Client: The surface my minibinder covers on methylaspartate mutase takes in the target's N-terminal strand and a largely hydrophobic helix. The binder has 88 residues.

Target: MRRTLRPGHPDDHRLTRPAHAERPGPSCRPPTTVVTTTASDAHVWNLVYLELLLTEWGHHVVNLGPCVPDGLLVHRCLAVRPDLLVVSSVNGHGRDEGQRLISRVRARPELAALPAVIGGKLDTGAGDRARSAAELLAAGFDLVVDEAEGLEPLRAFAMAAVGTGEAP

Starting binder: SLVLNSVKLEGNHVEFVVNGEEFEMEATLPVPREMARYVYEEGGKSLKEIFGDPNLSDEEMMKKVLNKLLEIFGSVEELVDFLERIQQ

Modelled complex:
């Protein structure tokens, strides 16, 4: 009778949300955002918070879940062709793992121009936050949001992405 | 229409009922409520009701979150797929 939910496997290639799987009006389509963690990050509530916020901000969210290997991330981005990539890291390893994953993303010509944001707790120590952000930007992210800054920069960036879908 | 009938939270164990079907999962409780503040600050009215009320129990907050996700996904199977994907 009772169904026990089992942890998702990173290889689960489930499609985007089925309620709006197909949209006939491309110029009116909401932006699609891929939300992911880094490969070593098993936290889940940051993903729920982002699902709720991005949906409220008008984005169609494809949430990849925790512990996403770089290869799966790239594969999903190639399949989905999102308008925005949001990487959340709250385990303190986002600086190192973010650099690795974004280099893999930017190596794909199809994803070279994909707007990409990383945020959360990006370093485990009393490290230099400005250095971590500079390294992540140099590696290929367009915005770095440390948890001390709150989420307004993400909101502003996500709203700018909405405007690009209204041409023609 | 989809109805979240009940939620029961015992530690990290969550039981919930949607349209009479029973589900269970293990969920780490939310990050400290201080961190949920970011959703409160940037969210609209419905998210502020979930994350901005200090009097909600963890069970009440879980129920509101699950109900909001059910509204977003529009089907119990998509909610389950999401929960299974994000669950450790």
């Amino acid at each position: 009778m009772r169904r026990t939910l089992r942890p998702g496997h990173p290889d689960d290639h489930r499609l985007t949300r089925p309620a709006h799987a197909e949209r006939p009006g491309p110029s009116c389509r909401p932006p699609t955002t891929v939300v992911t963690t880094t490969a070593s990050d098993a936290h889940v509530w940051n993903l729920v918070y982002l699902e709720l916020l991005l949906t409220e901000w008008g984005h169609h969210v494809v949430n990849l879940g925790p512990c996403v290997p770089d290869g799966l991330l790239v594969h999903r981005c190639l399949a989905v062709r999102p308008d925005l990539l949001v990487v959340s890291s709250v385990n303190g390893h986002g600086r190192d793992e973010g650099q690795r994953l974004i280099s893999r993303v930017r190596a794909r010509p199809e994803l070279a121009a994909l707007p990409a944001v990383i945020g959360g707790k990006l370093d485990t120590g009393a490290g230099d936050r400005a250095r971590s952000a500079a390294e992540l930007l140099a590696a290929g992210f367009d915005l770095v949001v440390d948890e001390a800054e709150g989420l307004e920069p993400l909101r502003a960036f996500a709203m700018a992405a909405v405007g690009t879908g209204e041409a023609p | 229409s989809l109805v979240l009938n009940s939620v029961k939270l015992e530690g990290n164990h969550v039981e919930f009922v949607v349209n009479g079907e029973e589900f269970e999962m293990e969920a780490t409780l939310p990050v400290p409520r201080e961190m949920a503040r970011y959703v409160y600050e940037e969210g609209g009215k419905s998210l502020k009701e979930i994350f901005g009320d200090p009097n909600l129990s963890d069970e009440e907050m879980m129920k509101k979150v699950l109900n909001k996700l059910l509204e977003i996904f529009g089907s119990v199977e998509e909610l389950v797929d999401f929960l299974e994907r994000i669950q450790q």

Consultant: A binder strand pairs with the target around Arg3 and Leu5, while binder helices cover target Trp45, Tyr49 and Leu52. Every structure and outcome here is a computed prediction, with no laboratory measurement behind it. Each variant is compared with the parent sequence, the best design so far.

Client: Take E21Q with E78I. Binder Glu21, on the pairing strand, grazes target Arg3, and Glu78, in the fourth helix, rests on target Pro18. Is this variant predicted to bind more tightly than the parent sequence?

Consultant: No, far less tightly, and it has no reliable placement. Removing two negative charges may weaken attraction to the target's arginine-rich N-terminus.

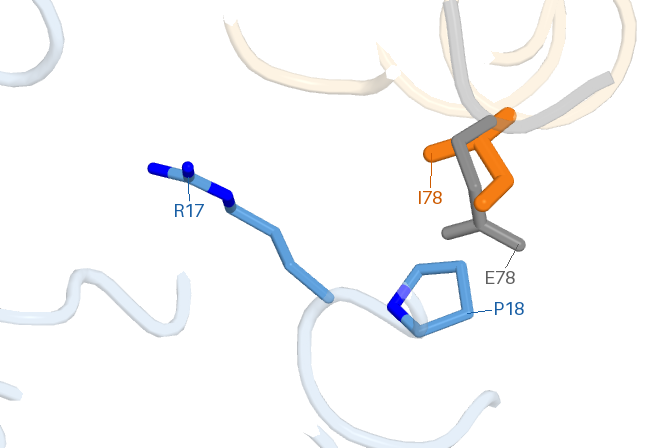
E78I overlaid on the parent pose near target Arg17 and Pro18, with the old side chain gray, the new orange and target residues blue. Dashes in these pictures mark polar contacts in a single prediction; the text goes by what most predictions agree on, which may be fewer bonds.

Client: Binder Phe23 lies against target Arg3 and Leu5, while Ile86, in the fourth helix, skims target Leu47 and Val48. Does F23Q with I86L tend to improve or spoil binding?

Consultant: It tends to spoil predicted binding badly, leaving the docking uncertain. Polar glutamine may cover Leu5 poorly, though I86L could contribute.

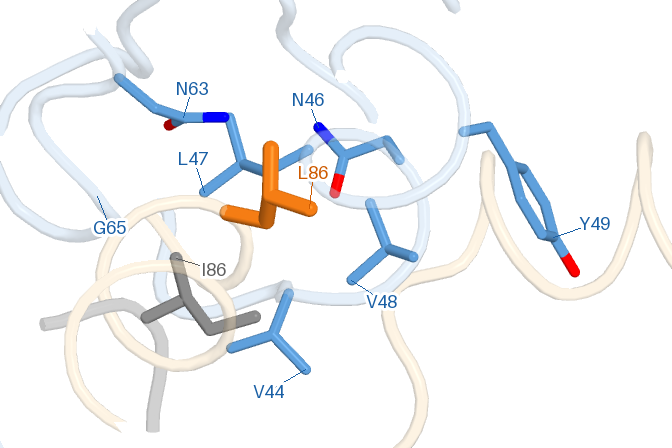
I86L overlaid on the parent pose near target Val44, Leu47 and Val48.

Client: How does E42N with L69V fare? Binder Glu42, in the first helix, meets target Leu151 and the like-charged Glu152; Leu69, in the third, touches target Leu52.

Consultant: It fares far worse, with no dependable complex predicted. Shortening the leucine may cost more than easing charge repulsion gains.

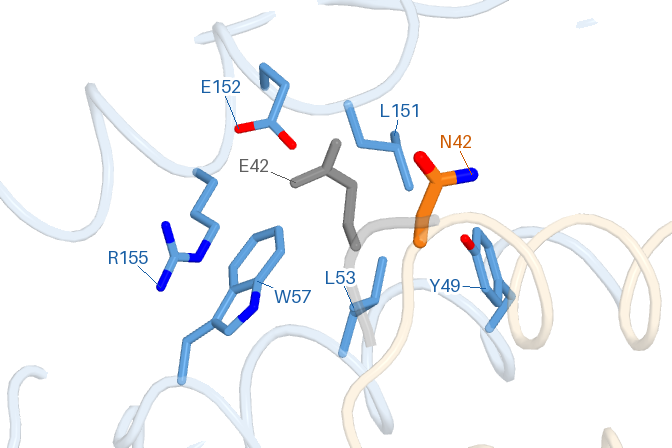
E42N beside target Leu151, Glu152 and Arg155.

Client: Binder Leu29, in the first helix, brushes target Trp45; Leu47, in the second, sits against target Leu52, Leu53 and Glu56. Does L29V with L47R give better affinity?

Consultant: No, far poorer predicted affinity, and no settled pose. Arginine's charge probably sits badly against two leucines, even with a glutamate nearby.

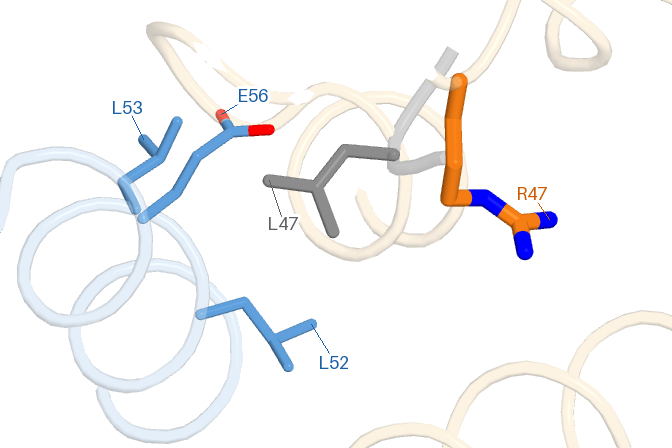
L47R overlaid on the parent pose near target Leu52, Leu53 and Glu56.

Client: E21W with L47N replaces that same binder leucine and the glutamate beside target Arg3. Does this variant bind more tightly?

Consultant: No, far less tightly in the prediction, with its position unresolved. Both polar replacements suggest that binder position 47 needs a hydrophobic side chain, though neither comes alone.

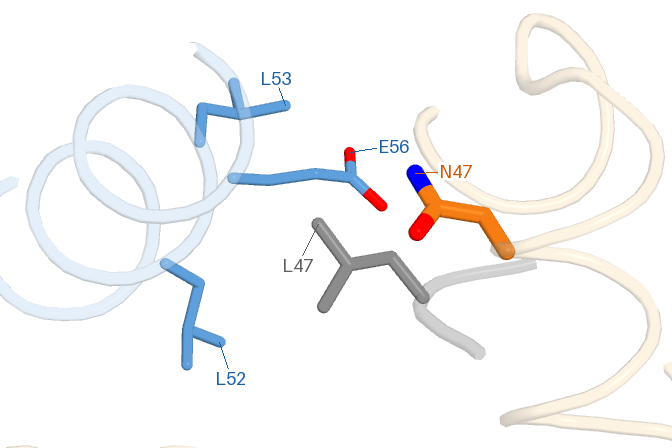
L47N overlaid on the parent pose beside target Leu52, Leu53 and Glu56.

Client: Does E21N with I72Y improve or spoil binding? Besides the glutamate near target Arg3, it changes binder Ile72, which touches target Thr55 from the third helix.

Consultant: It is predicted to spoil it greatly. Binder Tyr72 reaches target Leu52 as well as Thr55, but binder Glu24 loses its backbone hydrogen bonds to target Arg3 and Leu5, and binder Glu15 its salt bridge to target Arg2. Extra packing apparently cannot replace strand pairing.

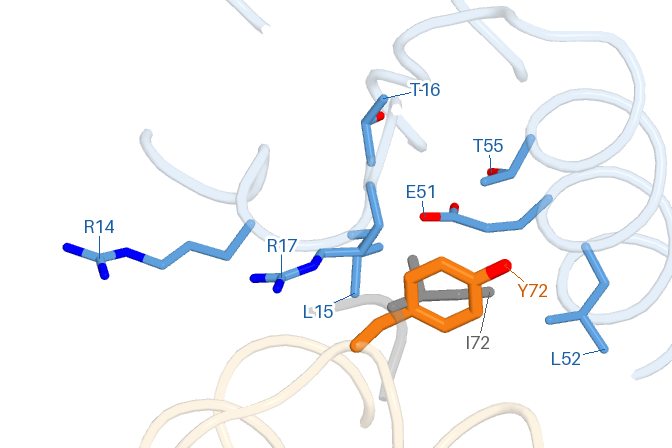
I72Y near target Glu51, Leu52 and Thr55.

Client: Binder Ala36, in the first helix, touches target Tyr49. Glu84, in the fourth, lies on target Leu5 and hydrogen-bonds to the backbone of Arg6 and Gly8. How does A36I with E84M fare?

Consultant: Far worse, without a trustworthy predicted arrangement. Isoleucine may crowd Tyr49, and methionine cannot reproduce glutamate's side-chain hydrogen bond.

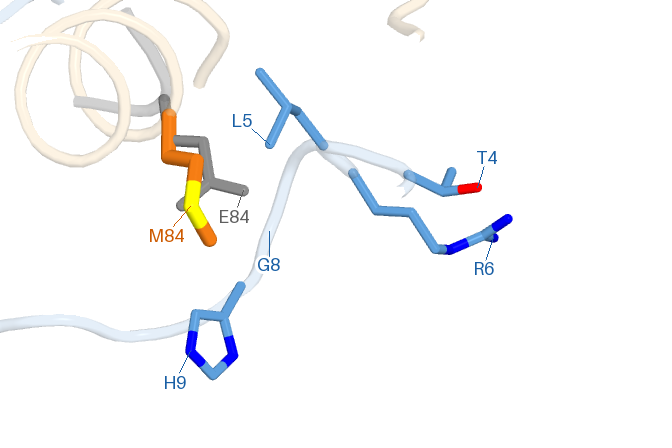
E84M near target Leu5, Arg6 and Gly8.

Client: Does F51S with V65I give better affinity? Binder Phe51, in the second helix, covers target Tyr49 and Leu52; Val65, in the third, meets target Trp45.

Consultant: No, much poorer computed affinity, with no clear docking. Small, polar serine probably leaves a hydrophobic gap, though the bulkier isoleucine may also matter.

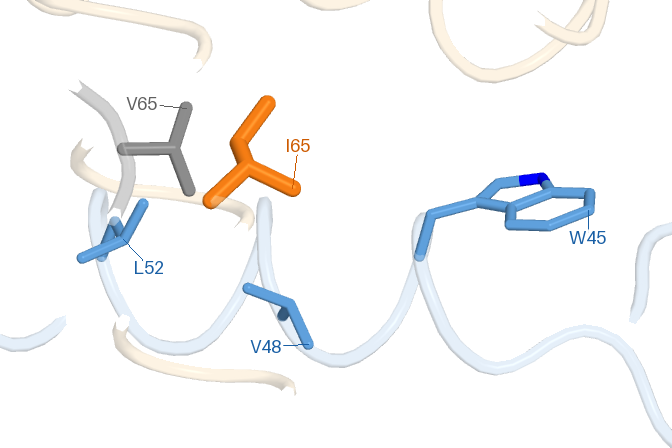
V65I near target Trp45, Val48 and Leu52.

Client: E42D with E77M shortens the binder's acid near target Glu152 and replaces a fourth-helix glutamate salt-bridged to target Arg3. Is binding tighter?

Consultant: No, it is predicted to be far weaker, and the pose is uncertain. Aspartate keeps the like charge while methionine cannot form the bridge, which may explain it.

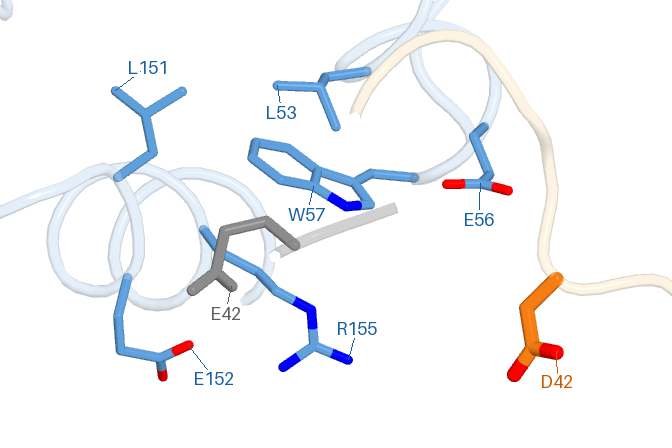
E42D overlaid on the parent pose near target Leu151, Glu152 and Arg155.

Client: Binder Val31, in the first helix, contacts target Trp45 and Tyr49. Arg85, in the fourth, touches target Leu64 and hydrogen-bonds to Asn63's backbone. Does V31G with R85M help or spoil binding?

Consultant: It spoils modelled binding severely, and no convincing complex emerges. Glycine removes packing and may loosen the helix, while methionine gives up the hydrogen bond.

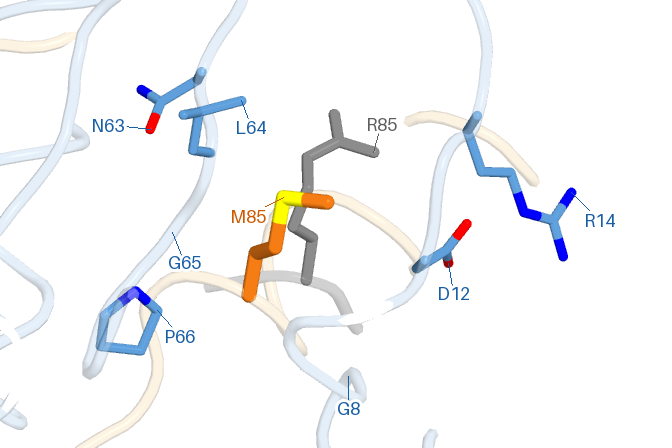
R85M overlaid on the parent pose near target Asn63 and Leu64.

Client: How does F23Y with E78D fare? These alter the binder's ring on target Arg3 and Leu5 and its glutamate on target Pro18.

Consultant: It fares worse in the prediction. Binder Tyr23 keeps Arg3 but loses Leu5, Asp78 makes no lasting contact, and the binder also loses contacts at target Leu53 and Glu56. The added hydroxyl may displace the ring, but the edits cannot be separated.

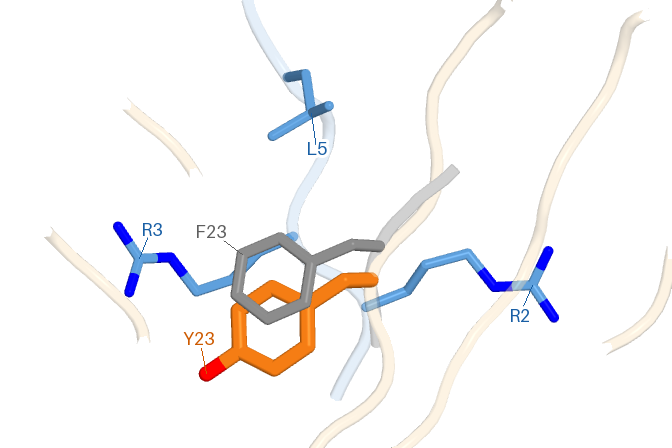
F23Y beside target Arg2, Arg3 and Leu5.

Client: Does F23Y give better affinity when paired with P30K? Binder Pro30, early in the first helix, rests against target Trp45.

Consultant: No, far poorer expected affinity, with no definite placement. The other F23Y variant still docks, so suspicion falls on putting flexible, charged lysine where rigid proline meets the tryptophan.

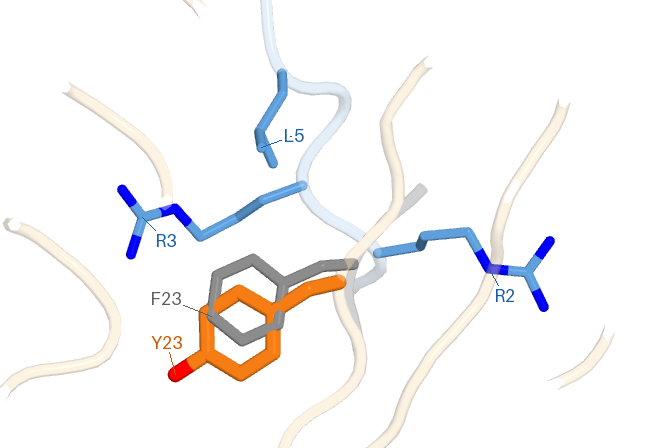
F23Y overlaid on the parent pose near target Arg2, Arg3 and Leu5.

Client: L47R with R85I changes the binder's leucine on target Leu52 and Leu53 and its arginine bonded to target Asn63. Does this variant bind more tightly?

Consultant: No, far less tightly as modelled, and its contacts cannot be trusted. This again fits a hydrophobic need at binder position 47, although isoleucine also forfeits a hydrogen bond.

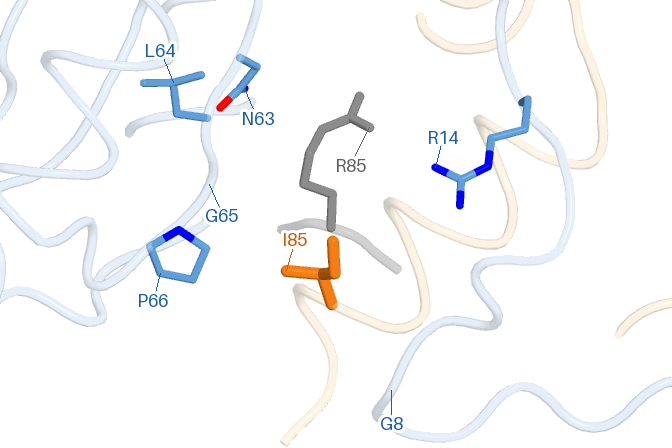
R85I near target Asn63, Leu64 and Gly65.

Client: Binder Lys48, in the second helix, and Asp58, in the third, have no consistent target contact. Does K48E with D58E tend to improve or spoil binding?

Consultant: It tends to improve predicted binding greatly, so both edits enter the parent sequence. Binder Glu58 nestles against target His43 and Trp45 and hydrogen-bonds to the backbone of Val44 and Trp45. Its extra reach plausibly lets it cap the start of the target helix, where backbone amides welcome an acid. Binder Glu48 still lacks a lasting contact but could act indirectly.

The binder also shifts: its Pro32 meets target Val44, its Arg33 forms a salt bridge with target Glu51, and its Tyr38 leaves target Glu147, Gly150 and Leu151.

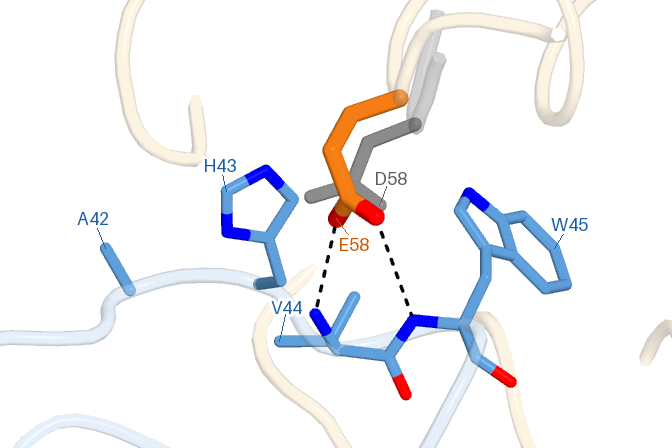
D58E near target His43, Val44 and Trp45, with the old binder overlaid on the new pose.

Client: How does E22I with P32R fare against this parent sequence? Binder Glu22 forms a salt bridge with target Arg2 and pairs with Arg3's backbone; binder Pro32 touches target Val44 and Trp45.

Consultant: It is predicted to fare better, and both edits are kept. Binder Ile22 gives up the salt bridge but still lies against Arg2, and extends the backbone pairing to target Met1. Binder Arg32 keeps proline's partners. Elsewhere, binder Leu29 gains target Leu47, while binder Glu77 loses its bridge to target Arg3. Isoleucine's preference for strands may help, though either edit could be responsible.

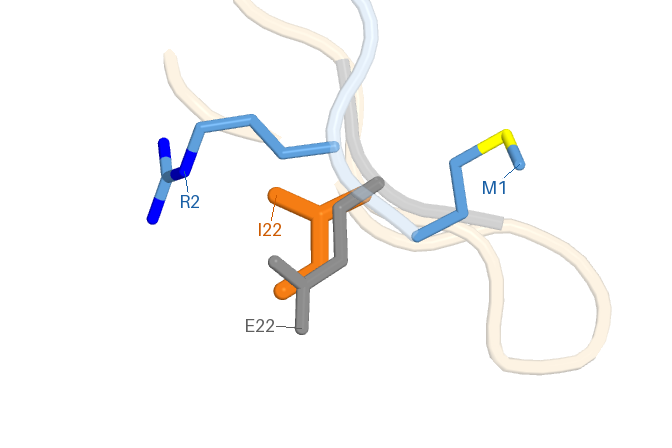
E22I beside target Met1 and Arg2.

Client: Which design comes out best overall?

Consultant: The one carrying E22I, P32R, K48E and D58E. It is predicted to bind far better than the start, with a confidently modelled interface.

Final binder: SLVLNSVKLEGNHVEFVVNGEIFEMEATLPVRREMARYVYEEGGKSLEEIFGDPNLSEEEMMKKVLNKLLEIFGSVEELVDFLERIQQ

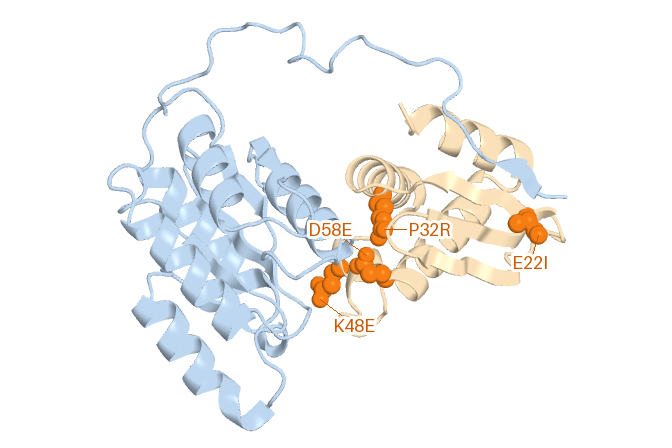
The final complex, with the target pale blue, the binder pale orange and side chains that differ from the start as orange spheres.

Client: What does this target want from a binder?

Consultant: The predictions favor backbone pairing from binder positions 22 and 24 to the target's N-terminus, with binder Phe16, Met25, Val80 and Leu83 gathered around target Leu5. On the target helix, they favor hydrophobic cover from binder Leu47, Phe51, Met62 and Val65, edged by polar partners: glutamate at 58 for the backbone near target Trp45, and arginine at 33 for target Glu51.

They argue against polar residues at binder positions 47 and 51, replacing Phe23, and disturbing the strand pairing. Because every edit comes paired with another, each preference for a single position remains an inference.